Side-chain edits in a helical minibinder against a bacterial DNA repair methyltransferase

The target was methylated-DNA--[protein]-cysteine S-methyltransferase from Acetobacteraceae, possibly a single domain of it: MTLSLTEEEVPTPLGGLILVTDGEGALRAAEWADGRERLSRLLARQYATESYTLSARRVAAPVRKALASYFEGDTAALRDVKLSTGGTPFQRRVWDALRDIPAGETLSYGALGLRIGLAGHARAIGHANAANPINIVVPCHRLVGSAGHLTGYAGGIERKRWLLAHEGAAIRR

The starting binder had 70 residues: SERNELIIALWRLYMALRDMAQDYERRARRSARRGGRDSARTRRARAIARRLKSAYEAVRRIIRRLLDEQ

Co-folded model of the target and the binder:
């Protein structure tokens, strides 16, 4: 089976963001333009047993419009963006739970684990969070360390800090 | 591309103007608590915030037009 994927780089206040959508218009990846190698690795891992094509075209207008609204301050605008992910069942549980964290809030890795019945799995949750294929829309930046300390973010700690501040979240340095 | 670089620059301008507007809104609130809601200092801070808001709304409209015309 061959997936037909469309790729477009869209401008944001944080730089170019590469969006990847499928033939049904569902968002499959969102990756910073300076992180193209990471995008390539994520696609290879998540679709290792599938063939796919990647064509440079405009992605669906609803995704572009939702992102513009988000950056303009409607930080809930991404909630209903249609998405589809590969990944393991565990990864998908983590990514689904991330989408339930409202803008302006954060959770620790342990607290997310408690919420979804995976107490004691903070490291595995962190690993799944780091494998998130869809930046911003799946809000991996809303997971923080204990006491609110920022931890790693694939797009860089400065982007994570910016996104949290944009969303009105309280963060520690 | 040059077009994307322009749009990114406009986003950054939008954000800077909005941050400045919010700062003047905070200044107006502090001034209203200390010196009265209708003081000249409070009115000046509000007027600056309004002008900054008009500016960033104009920038937002340009950004949206450029995004839609791609």
């Amino acid at each position: 089976m061959t997936l037909s994927l469309t790729e477009e780089e869209v401008p944001t206040p944080l730089g170019g963001l590469i969006l990847v959508t499928d033939g049904e218009g569902a968002l499959r990846a969102a990756e910073w333009a300076d992180g193209r190698e990471r995008l390539s690795r994520l696609l290879a891992r998540q679709y290792a047993t599938e063939s796919y094509t990647l064509s440079a075209r405009r992605v669906a207008a609803p995704v572009r419009k939702a992102l513009a609204s988000y950056f303009e301050g409607d930080t809930a605008a991404l909630r209903d963006v249609k998405l589809s992910t590969g990944g393991t069942p565990f990864q998908r549980r983590v990514w689904d739970a991330l989408r339930d964290i409202p803008a302006g809030e954060t959770l620790s890795y342990g607290a997310l684990g408690l919420r979804i019945g995976l107490a004691g799995h903070a490291r595995a949750i962190g690993h799944a969070n780091a494998a998130n294929p869809i930046n911003i829309v799946v809000p991996c930046h809303r997971l923080v360390g204990s006491a609110g300390h920022l931890t790693g973010y694939a797009g860089g700690i400065e982007r994570k800090r910016w996104l949290l501040a944009h969303e009105g979240a309280a963060i520690r340095r | 591309s040059e077009r994307n670089e322009l749009i990114i620059a406009l986003w950054r301008l939008y954000m800077a103007l909005r941050d400045m507007a919010q700062d003047y809104e905070r200044r107006a609130r502090r001034s209203a608590r200390r010196g009265g809601r209708d003081s000249a200092r409070t009115r000046r801070a509000r007027a600056i915030a309004r002008r900054l808001k008009s500016a960033y709304e104009a920038v937002r409209r340009i950004i949206r037009r450029l995004l839609d015309e791609q």

The site joined the target's Pro11 to Gly15 segment with a helical surface bearing Ala68, Phe71 and Glu72, with Arg58, Trp162 and His166 at its margins. The binder's first helix lay across this surface, while its second helix and tail reached target Glu72, Pro11 and Arg58. No binder was made or assayed, and all structures and binding outcomes here were computed. Each trial edited the best design so far, called the parent sequence.

Trial 1. The binder was changed by p.Asn4Arg + p.Leu67Lys. What followed for predicted binding was severe impairment. Binder Asn4 and Leu67 had both rested against target Pro11, and Leu67 had also made a backbone hydrogen bond with target Arg58. The variant could not be placed reliably. Long, positively charged side chains may have been poor partners for the nonpolar proline ring, although neither edit was tried alone. Both were discarded.

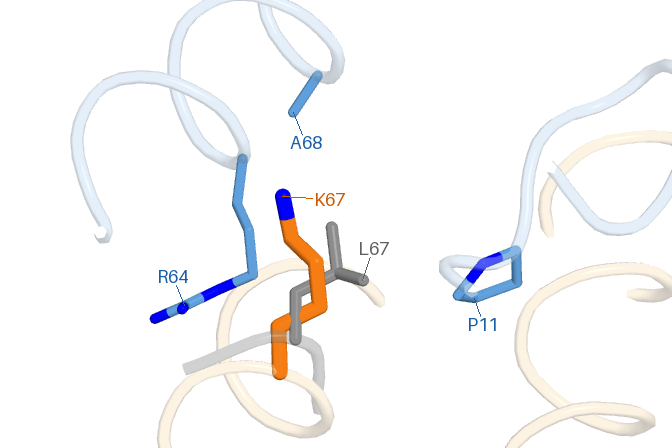
The p.Leu67Lys edit overlaid on the parent pose near target Pro11, Arg64 and Ala68, with the old side chain gray, the new one orange and target residues blue. Here and below, any dashes link polar atoms that lie close in one sampled model; the text goes by what most predictions agree on, which may be fewer bonds.

Trial 2. With p.Tyr14Phe + p.Leu67Ile, the modelled association with the target seemed to deteriorate. Binder Phe14 still lay against target Glu72 but, lacking tyrosine's hydroxyl, made no hydrogen bond to its backbone. Binder Ile67 kept the backbone bond with target Arg58 and lost touch with Pro11. Either loss could have contributed, and the parent sequence stood.

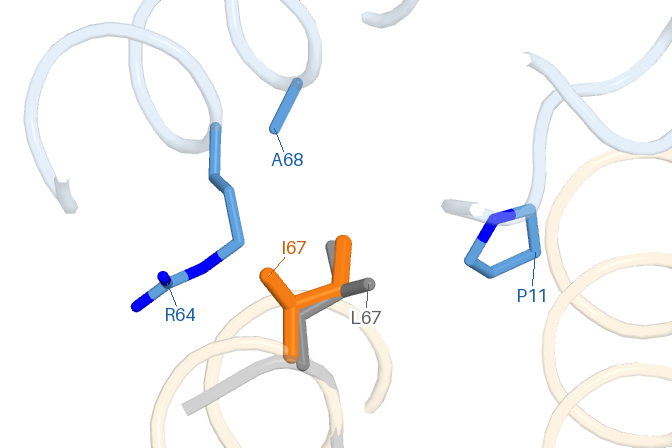
The p.Leu67Ile edit beside target Pro11, Arg64 and Ala68.

Trial 3. The computed outcome for p.Ile8Asn + p.Trp11Val, relative to the parent sequence, was a large loss. Binder Ile8 had covered target Pro11 and Gly15, while binder Trp11 had spanned Thr12, Pro13, Ala68, Phe71 and Glu72. No dependable binding mode emerged. Valine is far smaller than tryptophan and asparagine is polar, so the pair probably stripped away the nonpolar center of the interface. Neither edit was kept.

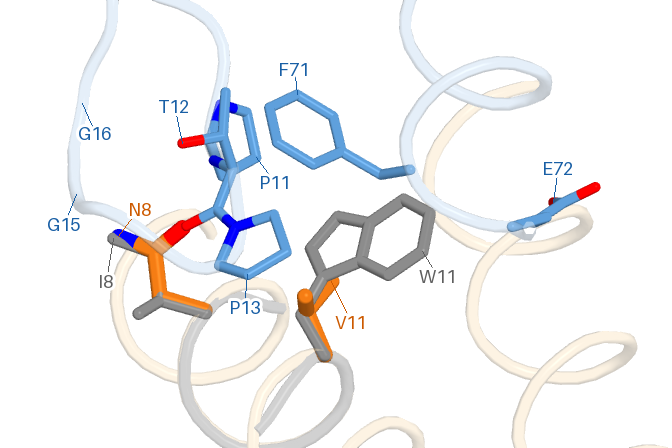
The p.Ile8Asn + p.Trp11Val edits overlaid on the parent pose near target Pro11, Pro13, Gly15, Phe71 and Glu72.

Trial 4. With p.Met15Ala + p.Leu67Ser, the binder was predicted to hold the target more firmly. Binder Met15 had touched target Pro13, Phe71 and Trp162, whereas Ala15 only grazed Trp162. Binder Ser67 gave up target Pro11 but retained the backbone bond with Arg58, and binder Arg64 left target Ala68. These losses did not explain the gain, though smaller side chains may have let the helices settle more comfortably. Both edits entered the parent sequence.

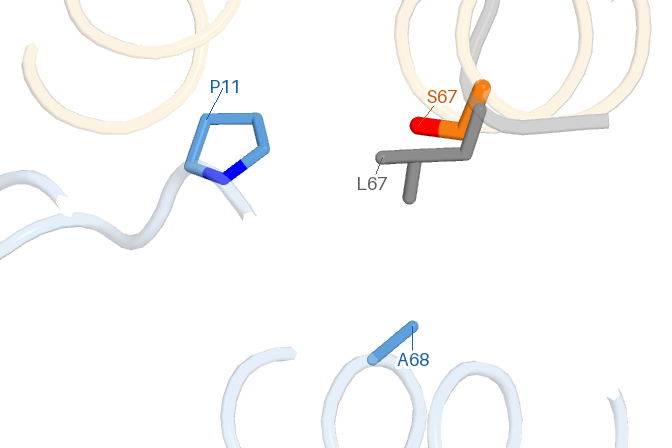
The p.Leu67Ser edit beside target Pro11 and Ala68.

Trial 5. With p.Asn4Leu + p.Met20Arg in place, the binder outperformed the parent sequence in the prediction. Binder Asn4 had reached only target Pro11; Leu4 extended along the strand over Glu9, Val10 and Pro11, and binder Trp11 gained contact with Pro11 too. Binder position 20 had no lasting contact before or after. Wider nonpolar coverage of the strand was the likelier explanation, though the edits were not separated. Both were carried forward.

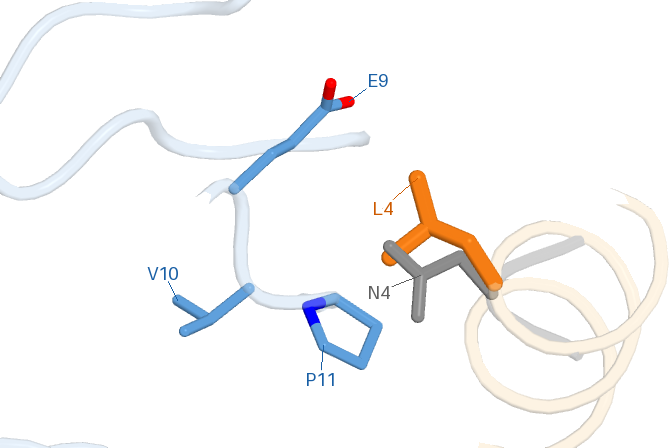
The p.Asn4Leu edit beside target Glu9, Val10 and Pro11.

Trial 6. The binder was changed by p.Arg60Asp + p.Glu69Gly. The predicted consequence was a sharp weakening of binding. Binder Arg60, in the second helix, had lain against target Glu72, while Glu69 in the binder's tail had no regular partner. The variant found no convincing position on the target. Aspartate would have set a negative charge beside Glu72, a plausible source of repulsion, and glycine may have loosened the tail. Both edits were dropped.

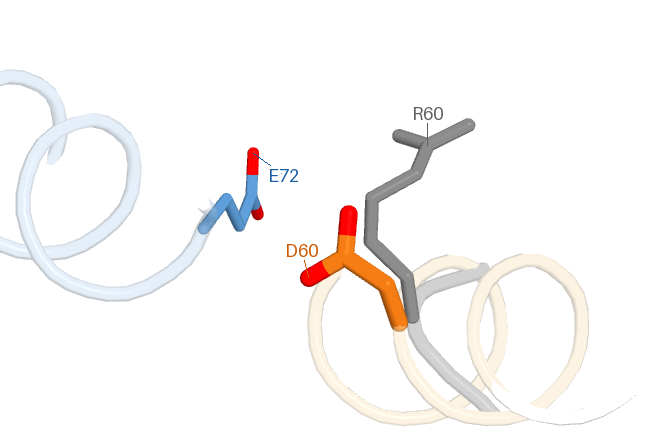
The p.Arg60Asp edit overlaid on the parent pose near target Glu72.

Trial 7. With p.Tyr14Met, the computed association seemed to weaken. Binder Met14 scarcely reached target Glu72, losing both the ring packing and the hydrogen bond to its backbone. Binder Tyr56 picked up a bond to that backbone, but binder Arg18 lost one, Leu4 left target Val10, and Trp11 lost a bond to the backbone of target Pro11. This single edit suggested that the rigid, hydroxyl-bearing ring helped to seat the whole first helix. Tyr14 stayed.

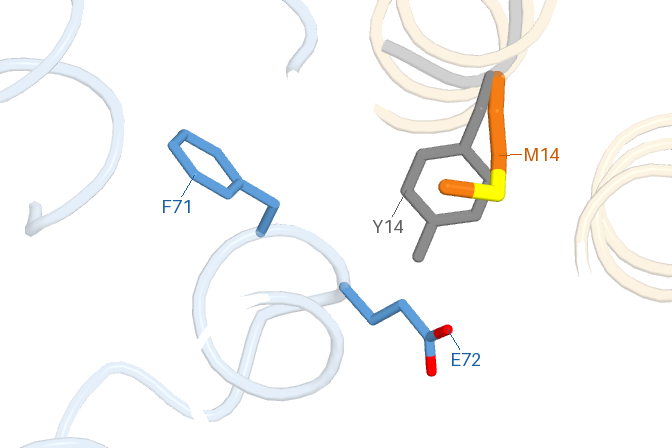
The p.Tyr14Met edit beside target Phe71 and Glu72.

Trial 8. For p.Leu4Tyr, the predicted binding outcome against the parent sequence was a loss. Binder Tyr4 covered target Glu9, Val10 and Pro11, as leucine had, and added a hydrogen bond to Glu9. However, binder Trp11 no longer lay against target Pro11. The bulkier ring may have shifted the helix, and a bond to an exposed glutamate, made in competition with water, may have offered little in return. Leu4 was retained.

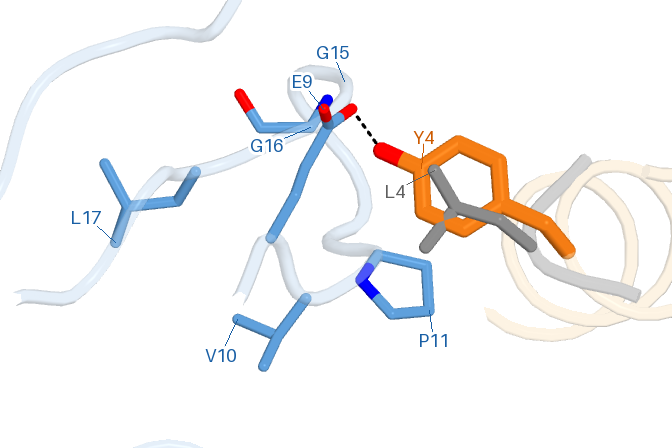
The p.Leu4Tyr edit beside target Glu9, Val10, Pro11 and Gly16.

Trial 9. With p.Asp19Ala, the binder was expected to grip the target more tightly. Neither residue at binder position 19 touched the target consistently, so contacts offered no explanation. Alanine favors a helix much more than aspartate does and may have steadied the first helix; removing a negative charge could also have helped. Ala19 joined the parent sequence.

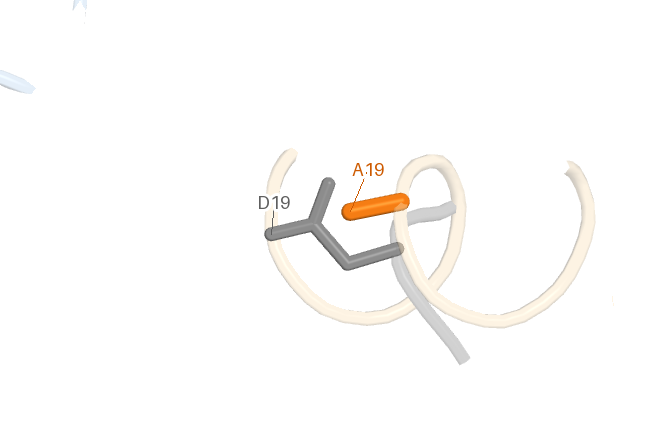
The p.Asp19Ala edit, with no target residue close enough to be drawn.

Trial 10. With p.Arg12Glu + p.Tyr14Trp in place, the binder fell far short of the parent sequence in predicted binding. Binder Arg12 had leaned on target Pro13 and hydrogen-bonded to its backbone, and binder Tyr14 had done the same at target Glu72. The variant's placement was unreliable. A glutamate side chain cannot ordinarily donate a bond to a backbone carbonyl, and tryptophan is larger than tyrosine, with its donor differently placed. Either could have been responsible, and neither was adopted.

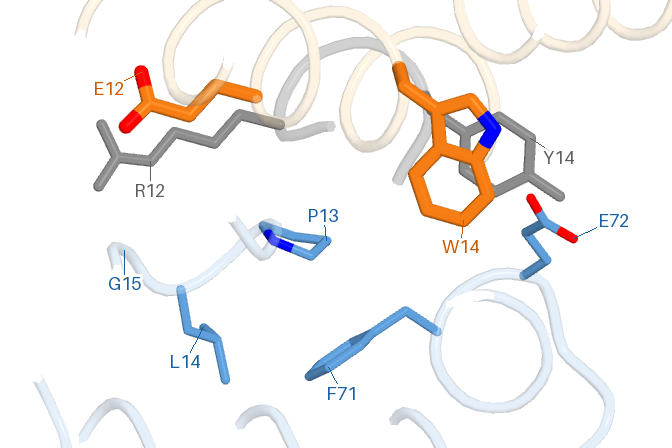
The p.Arg12Glu + p.Tyr14Trp edits beside target Pro13, Leu14, Phe71 and Glu72.

Trial 11. The binder was changed by p.Leu4Tyr + p.Ile7Trp. The modelled effect on binding was marked impairment. Binder Leu4 had been touching target Glu9 and Pro11; Tyr4 also reached Val10 and hydrogen-bonded to Glu9 and the Val10 backbone. Binder Trp7 sat on target Pro11, as isoleucine had. Elsewhere, binder Gln70 gained packing against target Arg58, but binder Arg12 lost its bond to the target Pro13 backbone. Tyr4 had already been unfavorable alone, and a second large ring may have crowded the strand further. The parent sequence was unchanged.

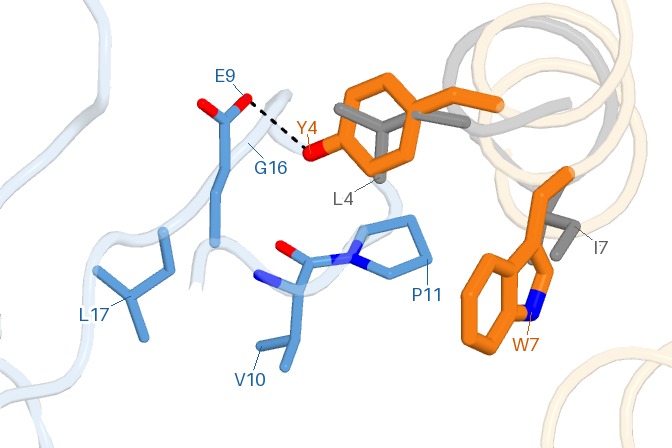
The p.Leu4Tyr + p.Ile7Trp edits beside target Glu9, Val10 and Pro11.

Trial 12. With p.Ile7Leu + p.Arg12Asp, the predicted association seemed to deteriorate greatly. Binder Ile7 had rested on target Pro11, and binder Arg12 had packed against and bonded to target Pro13. No trustworthy complex was obtained. Leucine was the milder substitution, so the result, like that of trial 10, cast suspicion on an acid at binder position 12 without isolating it. Both edits were set aside.

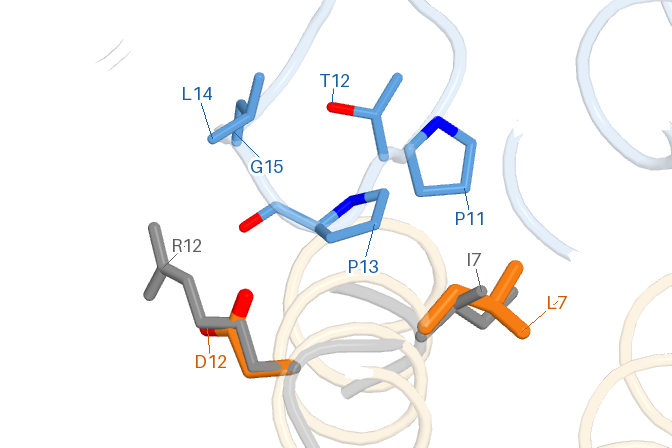
The p.Ile7Leu + p.Arg12Asp edits overlaid on the parent pose near target Pro11, Thr12, Pro13 and Gly15.

Trial 13. The computed outcome for p.Gln22Leu + p.Arg64His, compared with the parent sequence, was a gain. Binder Arg64 had formed a salt bridge with target Glu72, and His64 made a hydrogen bond to it instead. Binder position 22 stayed clear of lasting target contact. The compact histidine may have suited a glutamate already flanked by binder arginines, or leucine may have stabilized the first helix. Both edits passed into the parent sequence.

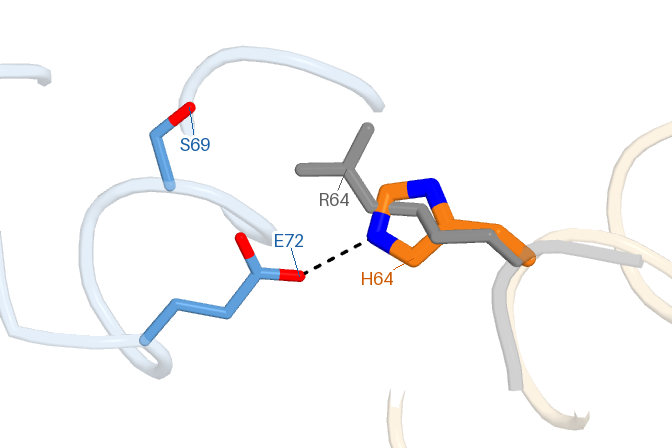
The p.Arg64His edit beside target Ser69 and Glu72.

Trial 14. With p.Gln70His, the binder was predicted to hold the target about as firmly as before. Binder Gln70, the last residue, had made a backbone hydrogen bond with target Arg58, which His70 merely brushed. A bond at a mobile chain end probably contributed little. The parent sequence kept Gln70.

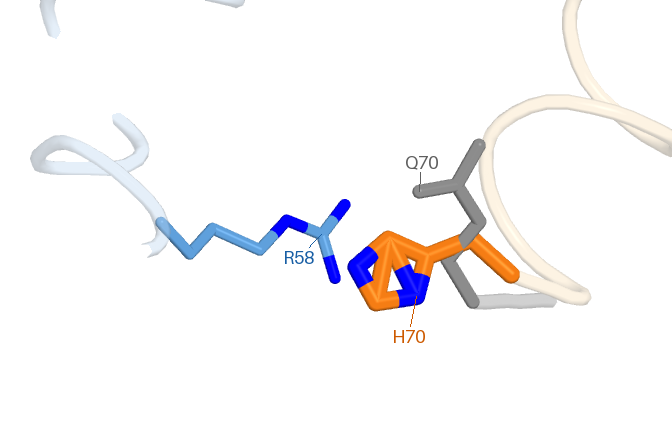
The p.Gln70His edit beside target Arg58.

Trial 15. With p.Ile8Ser + p.Arg18Tyr in place, the binder underperformed the parent sequence by a wide computed margin. Binder Ile8 had covered target Pro11 and Gly15, and binder Arg18 had lain against target Glu72. The variant had no well-defined position on the target. As in trial 3, a polar residue had replaced a nonpolar one at position 8, but a positive charge beside Glu72 had also gone, so the cause remained uncertain. Neither edit was retained.

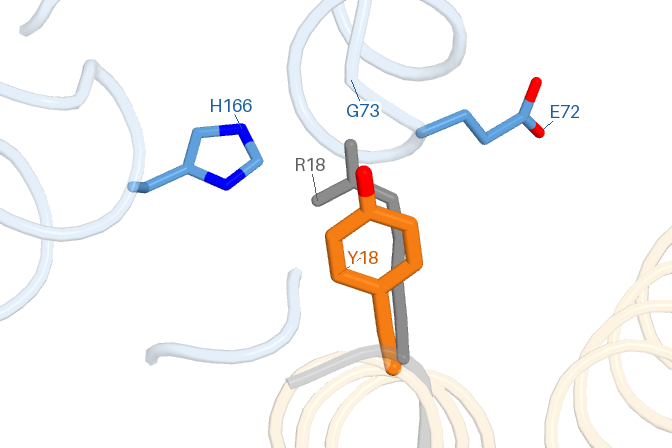
The p.Ile8Ser + p.Arg18Tyr edits overlaid on the parent pose near target Glu72, Gly73 and His166.

Trial 16. The binder was changed by p.Lys53Arg + p.Arg60Lys. For predicted binding, there was essentially no net effect. Binder position 53 had no persistent target contact with either residue. Binder Lys60 still lay against target Glu72, though without the salt bridge that Arg60 had formed. Taken with trial 6, this suggested that a long, basic side chain mattered more than that particular bridge. The parent sequence remained in place.

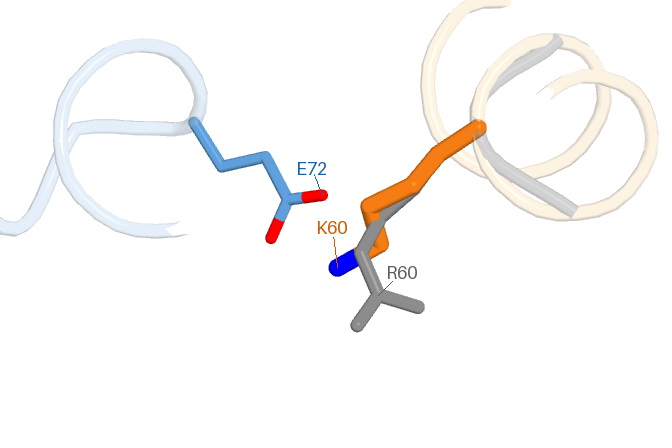
The p.Arg60Lys edit beside target Glu72.

The best design overall came from trial 13 and carried p.Asn4Leu + p.Met15Ala + p.Asp19Ala + p.Met20Arg + p.Gln22Leu + p.Arg64His + p.Leu67Ser. Its interface was modelled with confidence, and its predicted binding was far better than that of the starting binder.

Its sequence was: SERLELIIALWRLYAALRARALDYERRARRSARRGGRDSARTRRARAIARRLKSAYEAVRRIIHRLSDEQ

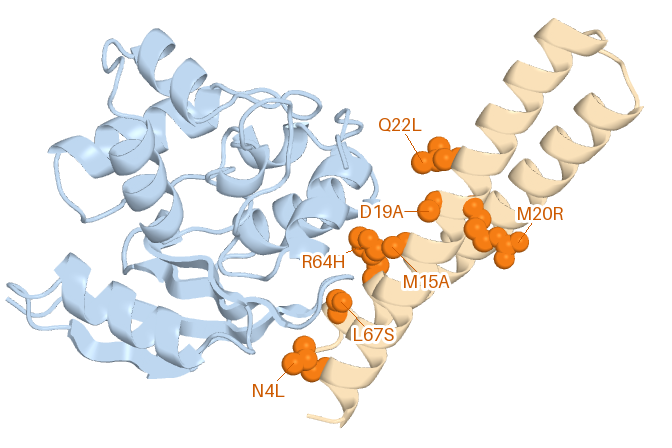
The final complex, with the target pale blue, the binder pale orange and side chains that differ from the start shown as orange spheres.

The predictions favored nonpolar coverage of the target's Pro11 to Gly15 segment by binder Leu4, Ile7 and Ile8, with binder Trp11 bridging that segment to target Ala68, Phe71 and Glu72. Around target Glu72, they favored binder Tyr14 for its ring and hydroxyl, Arg18, arginine or lysine at position 60, and a hydrogen-bonding histidine at 64. Binder Arg12 remained against target Pro13. Small residues sufficed at binder positions 15 and 67, and alanine was preferred to aspartate at 19, away from the interface. Much of this evidence came from paired edits. With that caution, the predictions argued against acids at binder positions 12 and 60, polar residues at 8, a small residue at 11, replacement of Tyr14, and large aromatic rings at 4 and 7, even where these brought extra contacts.